Scientist: The target is a putative transcription regulator containing an HTH domain, from Desulfovibrio ferrophilus: MEKIIVNLCESLHLQKPNRQARLKAWMVTYGLESRELARAAGVSPQMMSMIISGRRAPRERIERLVQAGVPRELLPDPREGKRSSSSSIA

The starting nanobody, numbered sequentially like the target, is: QVKLQQSGGGLVQPGGSLRLSCAASESVFILNTRGWYRQAPGNQRELVATIQISGKAKYADSVKGRFTISRDNAKNTVYLQMNNLEPGDTAVYYCNLKEFLETGGTIDYWGQGTQVTVSS

Predicted starting complex, target first:
């Protein structure tokens, strides 16, 4: 589903769905809620909410989510806070 | 306690094929990684393949292109299709389920082992 939606957007020169929306769609596909991701990352529900929204991107916790099977491209990039402002593209 | 029950295996000639299956006795935490390992006499247990809930798989270099790991989440079962088998594939094959803990660690569950023998 997500891959088809992204490919269609590219074919029609439309903006891609944002990362958070794509992560939530992926979670629905596998019957996952924030609490399952929080368990896999070893974080509080509040921290997991911030990770999902992209307000926080702790490197160690992101790596744990990837190891648990969450696609890396659907998680915030831990290095964006260390780059110049080019990451502001919506 | 989840138990992993393996089936398949046996004796085949070089170039032959086998399919291994490994069923979990009950559901575990939905985010888990399934895998296959093997151990030949006198060697350390080595990773053969892993697969995540999404179907994303990784393979040891020695089996790429010949082995395919797959999983059926509804049946709690993981499979290993082994094609073009070689004598070097002879080993006891163990299935694995890796469950992620809230404390930051993991716990591994292992099947009983299935002998695969490739001889001319």
């Amino acid at each position: 589903m997500e891959k088809i939606i992204v490919n269609l957007c590219e074919s029609l020169h439309l903006q891609k769905p944002n990362r958070q929306a794509r992560l939530k769609a992926w979670m629905v596909t596998y019957g996952l809620e924030s609490r399952e991701l929080a368990r896999a990352a070893g974080v509080s529900p509040q921290m997991m909410s911030m990770i999902i929204s992209g307000r926080r991107a702790p490197r160690e916790r992101i790596e744990r989510l990837v190891q648990a099977g969450v696609p890396r491209e659907l998680l915030p990039d831990p290095r964006e806070g260390k780059r110049s402002s080019s990451s502001s593209i919506a | 306690q989840v138990k992993l029950q393996q089936s398949g295996g046996g004796l085949v000639q070089p170039g032959g094929s086998l399919r291994l299956s490994c069923a979990a006795s009950e559901s575990v935490f939905i985010l888990n990684t399934r895998g296959w390992y093997r151990q030949a006499p006198g060697n350390q247990r080595e990773l053969v393949a892993t697969i995540q809930i999404s179907g994303k798989a990784k393979y040891a270099d020695s089996v790429k292109g010949r082995f395919t790991i797959s999983r059926d989440n509804a049946k709690n079962t993981v499979y290993l299709q082994m094609n073009n088998l070689e004598p070097g594939d002879t080993a006891v094959y163990y299935c694995n389920l890796k469950e992620f803990l809230e404390t930051g660690g993991t716990i591994d569950y292992w099947g009983q082992g299935t002998q695969v023998t490739v001889s001319s």

Colleague: All structures and outcomes here are computed predictions, not measurements.

Scientist: The binder's Gln52 hydrogen-bonds to the target's Val66 backbone and touches Gly69, while Ser54 grazes Trp26 and Tyr30. Can glutamate in place of Gln52, with threonine in place of Ser54, out-bind the starting reference?

Colleague: No, it is predicted to fall short. No reliable pose emerges, so contacts cannot explain why.

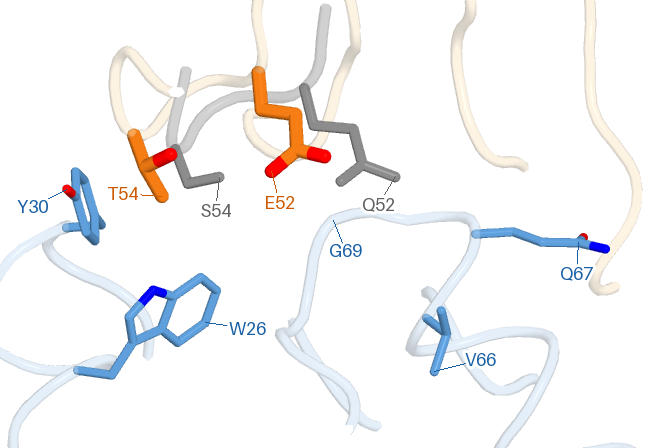
Glu52 and Thr54 near the target's Trp26, Tyr30 and Val66, with old side chains gray, new ones orange and target residues blue. Here and below, any dashes link polar atoms that lie close in one sampled model; some don't hold up in repeat predictions, and the text doesn't count them.

Scientist: In CDR3, Phe100 rests on the target's Gln67 and Ala68, and Glu102 on Arg39. Can I order glutamine in place of Phe100 and aspartate in place of Glu102 without losing binding?

Colleague: Yes, predicted binding holds steady, though the reference stays. Asp102 only brushes Arg39 and Gly42, but Gln100 hydrogen-bonds to Ala40's backbone, perhaps offsetting lost packing.

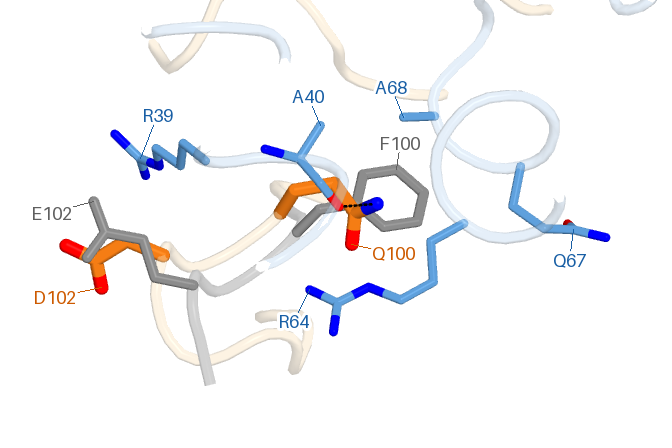
Gln100 and Asp102 with the target's Arg39, Ala40 and Ala68.

Scientist: The binder's Ile53 touches the target's Tyr30. Would tyrosine in place of Ile53, with leucine in place of Phe100, hurt?

Colleague: Yes, badly, the prediction suggests. Without a dependable pose, the cause is unclear.

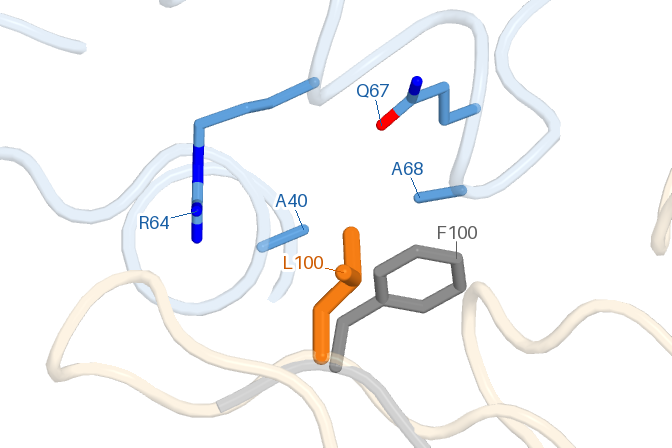
Leu100 with the target's Ala40, Gln67 and Ala68.

Scientist: Glu99 forms a salt bridge with the target's Arg39. Is proline in place of Glu99, with glutamine in place of Glu102, favourable?

Colleague: No, it is predicted to be very unfavourable, with no trustworthy pose. Removing both negative charges beside Arg39 may contribute, as may proline's rigidity.

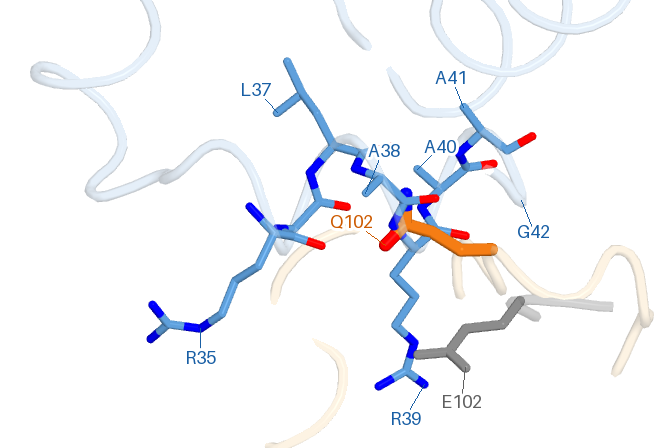
Gln102, overlaid on the earlier pose, near the target's Arg39.

Scientist: What is the impact of valine in place of Ile53 and arginine in place of Glu102, residues touching the target's Tyr30 and Arg39?

Colleague: Negative, as modelled. The pose is uncertain, but Arg102 could repel Arg39, and valine offers less packing surface.

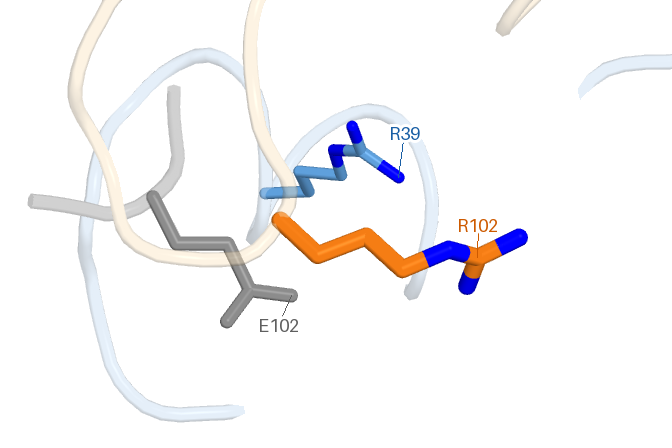
Arg102, overlaid on the earlier pose, with the target's Arg39.

Scientist: In CDR1, Leu31 touches the target's Leu32 and Ala68. Does phenylalanine in place of Leu31, with arginine in place of Gln52, reduce affinity?

Colleague: Yes, predicted affinity falls sharply. No convincing pose appears, so crowding by these larger residues is only a guess.

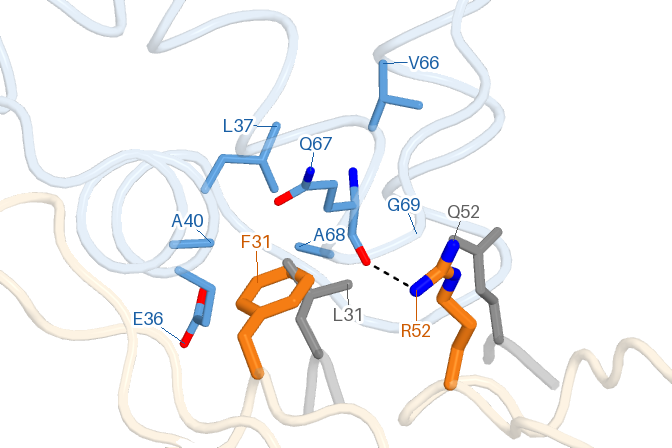
Phe31 and Arg52 with the target's Leu37, Ala68 and Gly69.

Scientist: Ile30 lies against the target's Leu32. Can arginine in place of Ile30, with asparagine in place of Glu102, beat the reference?

Colleague: Yes, it is predicted to, and becomes the reference. Arg30 hydrogen-bonds to the target's Gly31 backbone and, through its own backbone, to Glu36. Asn102 still touches Arg39. Ile53 gains contact with Leu32 and Phe100 with Ala40, though Gln52 loses its Val66 bond. The new polar anchoring may help, but neither mutation is isolated.

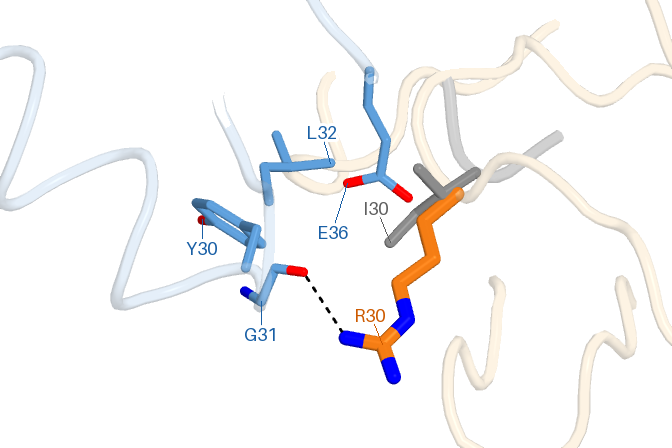
Arg30 with the target's Gly31, Leu32 and Glu36.

Scientist: Besides Arg30's bonds, Leu31 now touches the target's Leu32, Leu37 and Ala68. Can I safely order glutamine in place of Arg30 and phenylalanine in place of Leu31?

Colleague: No, predicted binding drops steeply. The pose shifts, Gln30 merely touches Glu36, and Phe31 finds no stable contact. The ring may not fit where leucine does.

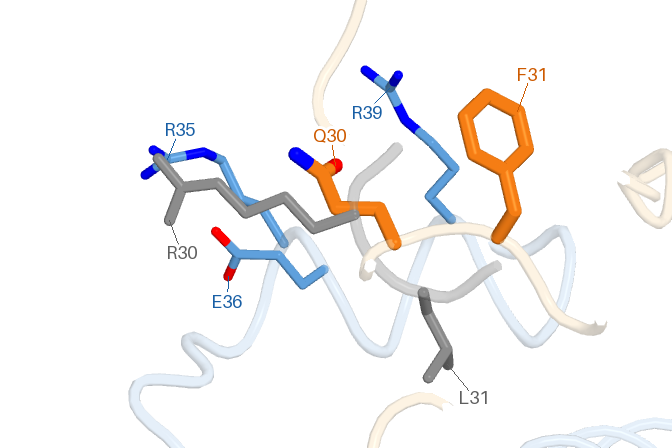
Gln30 and Phe31 with the target's Arg35, Glu36 and Arg39.

Scientist: Phe100 touches the target's Ala40, Gln67 and Ala68, and its backbone bonds to Arg39, which Asn102 also contacts. Would leucine in place of Phe100 and tyrosine in place of Asn102 hurt?

Colleague: Yes, predicted binding weakens. Leu100 keeps only the alanines, and Tyr102 moves to the target's Val43. Releasing Arg39 at both positions plausibly explains it.

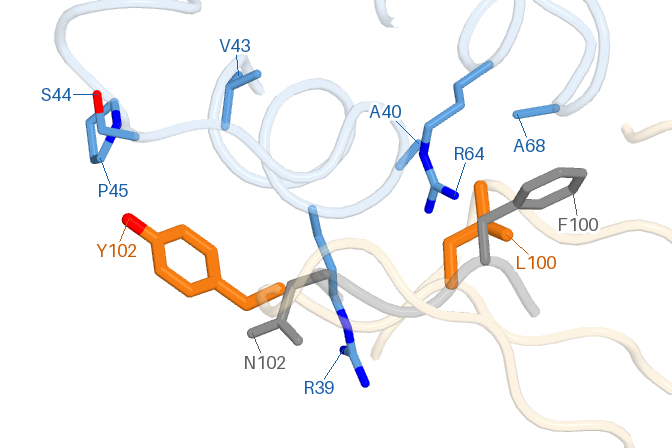
Leu100 and Tyr102 with the target's Arg39, Val43 and Ala68.

Scientist: Ile53 now contacts the target's Trp26, Tyr30 and Leu32. Is valine in place of Ile53, with isoleucine in place of Leu31, favourable?

Colleague: No, it is strongly unfavourable in the prediction, with no reliable pose. These conservative mutations hint that shape matters as well as hydrophobicity.

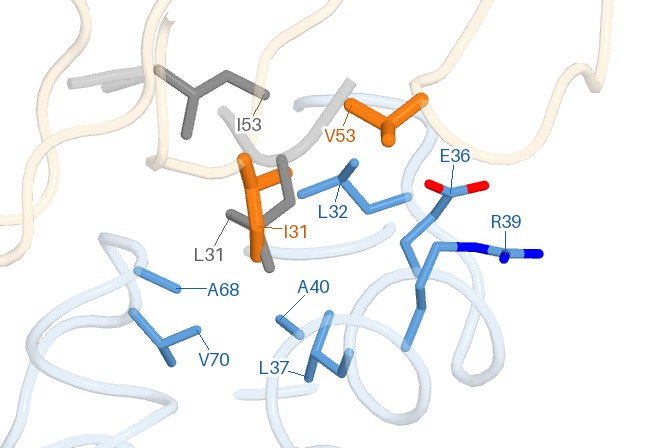
Ile31 and Val53 with the target's Leu32, Leu37 and Ala68.

Scientist: Thr33 skims the target's Gln67 and Ala68, and Gln52 touches Gly69. What is the impact of valine in place of Thr33 and isoleucine in place of Gln52?

Colleague: Positive, as predicted, making this candidate the reference. Val33 settles on Ala68, Ile52 stays on Gly69, and Glu99 adds packing against Arg39. Nonpolar side chains probably suit these small residues, since burying unpaired polar groups is costly, though the credit cannot be divided.

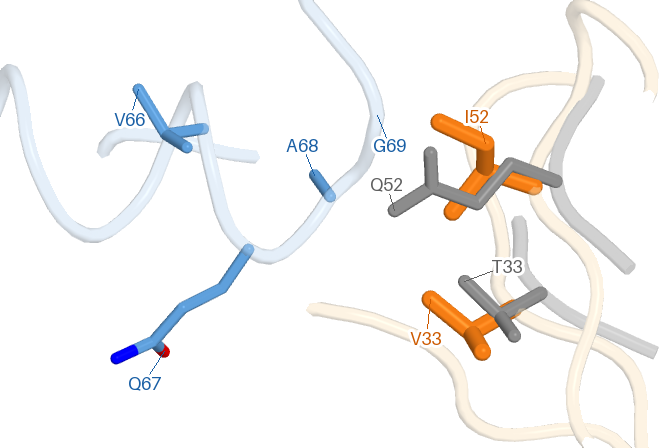
Val33 and Ile52 with the target's Ala68 and Gly69.

Scientist: Ser54 touches the target's Tyr30, and Asn102 its Arg39. Does threonine in place of Ser54, with glutamate in place of Asn102, reduce affinity?

Colleague: No, predicted affinity is steady, and the reference stays. Thr54 adds Trp26 and Glu102 keeps Arg39, but Glu99 loses its salt bridge and Ile53 its Leu32 contact. Gains and losses may cancel.

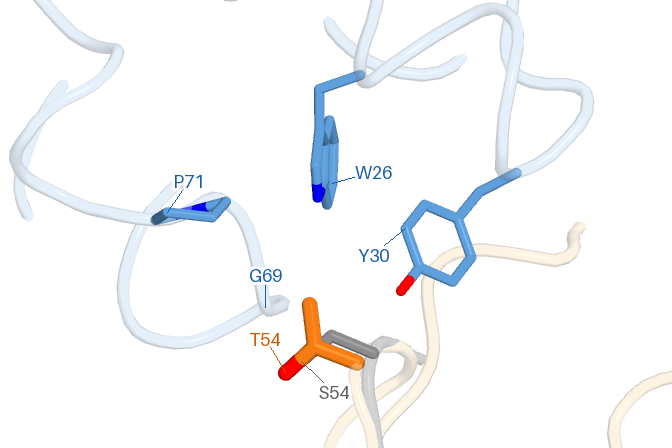
Thr54 with the target's Trp26 and Tyr30.

Scientist: Leu101's backbone bonds to the target's Arg64, which Thr106 grazes. Can valine in place of Leu101 and isoleucine in place of Thr106 out-bind the reference?

Colleague: No, the prediction falls far short. Val101 only brushes Gly69, Ile106 meets Tyr30, and CDR1 loses its backbone bonds to Glu36. Disturbing CDR3 seems to unseat distant contacts too.

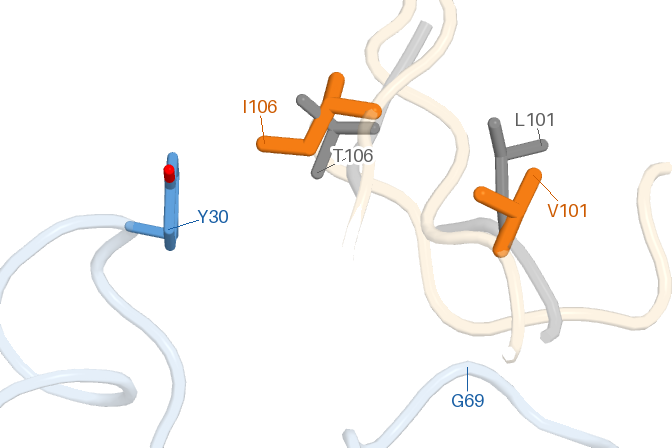
Val101 and Ile106 with the target's Tyr30 and Gly69.

Scientist: Leu31 now contacts the target's Leu32, Glu36, Leu37, Ala68 and Val70, and Ile52 its Gly69. Can I safely order isoleucine in place of Leu31 and aspartate in place of Ile52?

Colleague: No, expect much weaker binding. Ile31 gains Ala40 but loses Ala68, Val70 and its backbone bond to Glu36. Asp52 stays on Gly69, and Ile53 leaves Trp26 and Tyr30. A new salt bridge from Arg30 to Glu36 apparently cannot repay the lost packing.

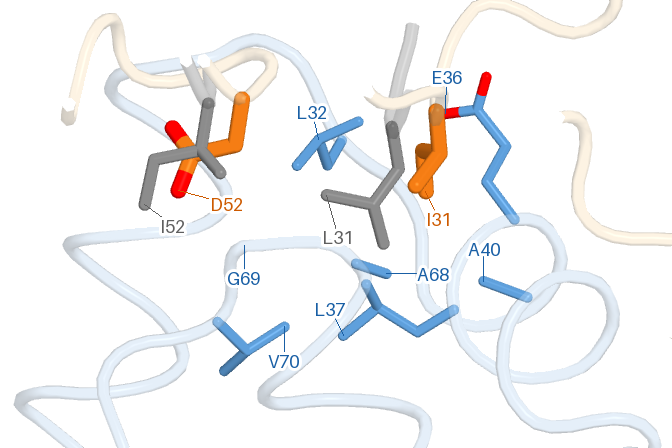
Ile31 and Asp52 with the target's Leu37, Ala68 and Gly69.

Scientist: Gly104's backbone bonds to the target's Arg64, and Ile53 touches Trp26, Tyr30 and Leu32. Would tryptophan in place of Gly104 and valine in place of Ile53 hurt?

Colleague: Yes, severely, as modelled. In a different pose, Trp104 lies against the target's N-terminus, Trp26 and the stretch around Glu73, while Val53's backbone bonds to Glu36. The original arrangement may have no room for tryptophan.

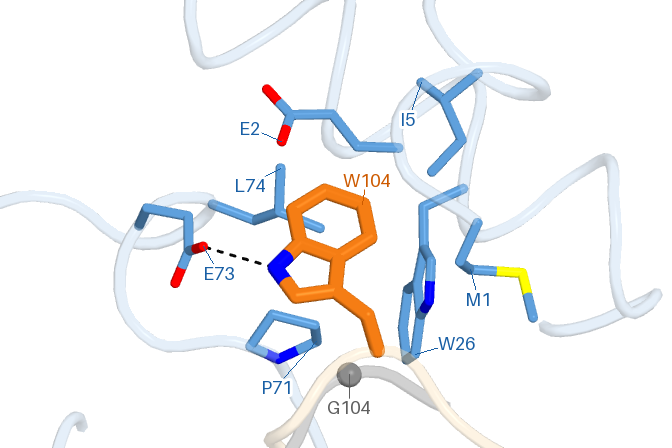
Trp104 with the target's Met1, Trp26 and Glu73.

Scientist: Phe29 rests on the target's Glu36 and Arg39, and Leu101 bonds to Arg64. Is leucine in place of Phe29, with phenylalanine in place of Leu101, favourable?

Colleague: No, predicted binding is far weaker. The pose changes, Leu29 has no lasting contact, and Phe101 just skims Gly69 and Pro71. Losing both footholds probably matters.

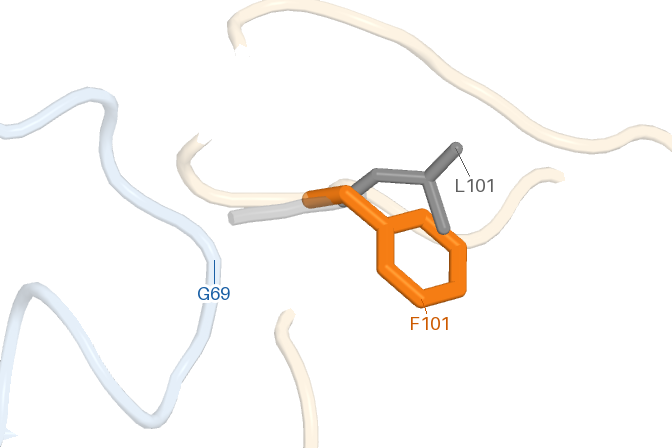
Phe101 with the target's Gly69.

Scientist: Arg30's backbone bonds to the target's Glu36, and Ser54 touches Tyr30. What is the impact of isoleucine in place of Arg30 and threonine in place of Ser54?

Colleague: Strongly negative, as predicted. Thr54 adds Trp26 and Ile30 returns to Leu32, but Leu31 loses Leu37, Ala68 and its Glu36 bond. Since Thr54 was tolerated alongside Glu102, losing arginine is the likelier cause, perhaps because it positions CDR1.

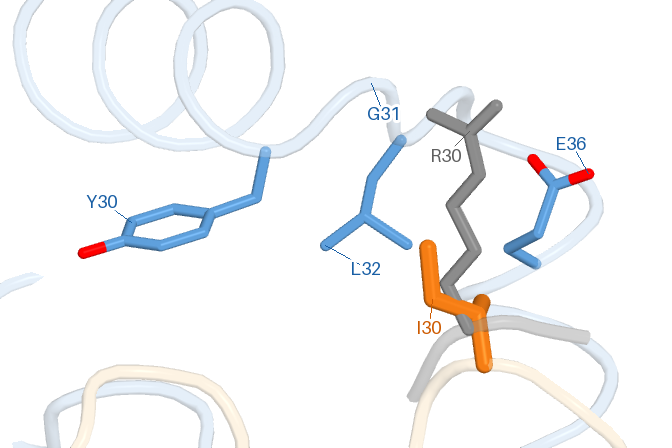
Ile30 with the target's Gly31, Leu32 and Glu36.

Scientist: Which candidate is best overall?

Colleague: The one carrying Arg30, Val33, Ile52 and Asn102, predicted to bind far better than the start, with moderate confidence in its interface: QVKLQQSGGGLVQPGGSLRLSCAASESVFRLNVRGWYRQAPGNQRELVATIIISGKAKYADSVKGRFTISRDNAKNTVYLQMNNLEPGDTAVYYCNLKEFLNTGGTIDYWGQGTQVTVSS

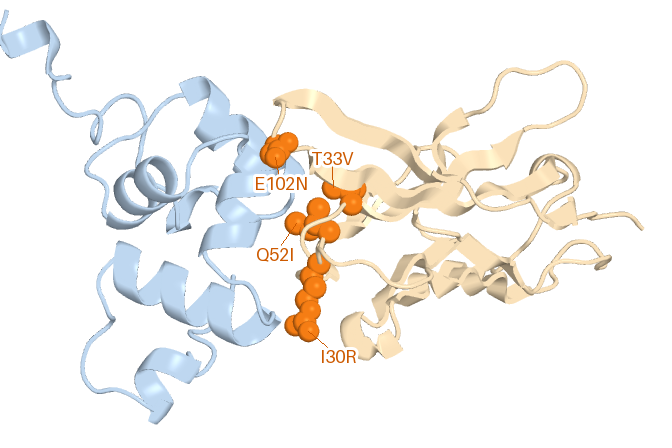
The final complex, with the target pale blue, the binder pale orange and mutated side chains as orange spheres.

Scientist: What does this target want from a binder?

Colleague: The predictions favour nonpolar packing bordered by polar anchors. The binder's Leu31 sits among the target's Leu32, Leu37, Ala68 and Val70, while Val33 and Ile52 cover Ala68 and Gly69, and Ile53 meets Trp26 and Tyr30. Arg30 and Leu31 hold the target's Glu36 through their backbones. The target's Arg39 takes Phe29, Phe100 and acidic Glu99, with a modest polar or acidic residue at binder position 102. Its Arg64 bonds to the backbones of Leu101, Gly104 and Gly105.

They disfavour replacing the binder's Arg30, Leu31, Ile53 or Leu101, charge at 52, arginine or tyrosine at 102, and bulk at 104. Because mutations come in pairs, each single-position preference remains an inference.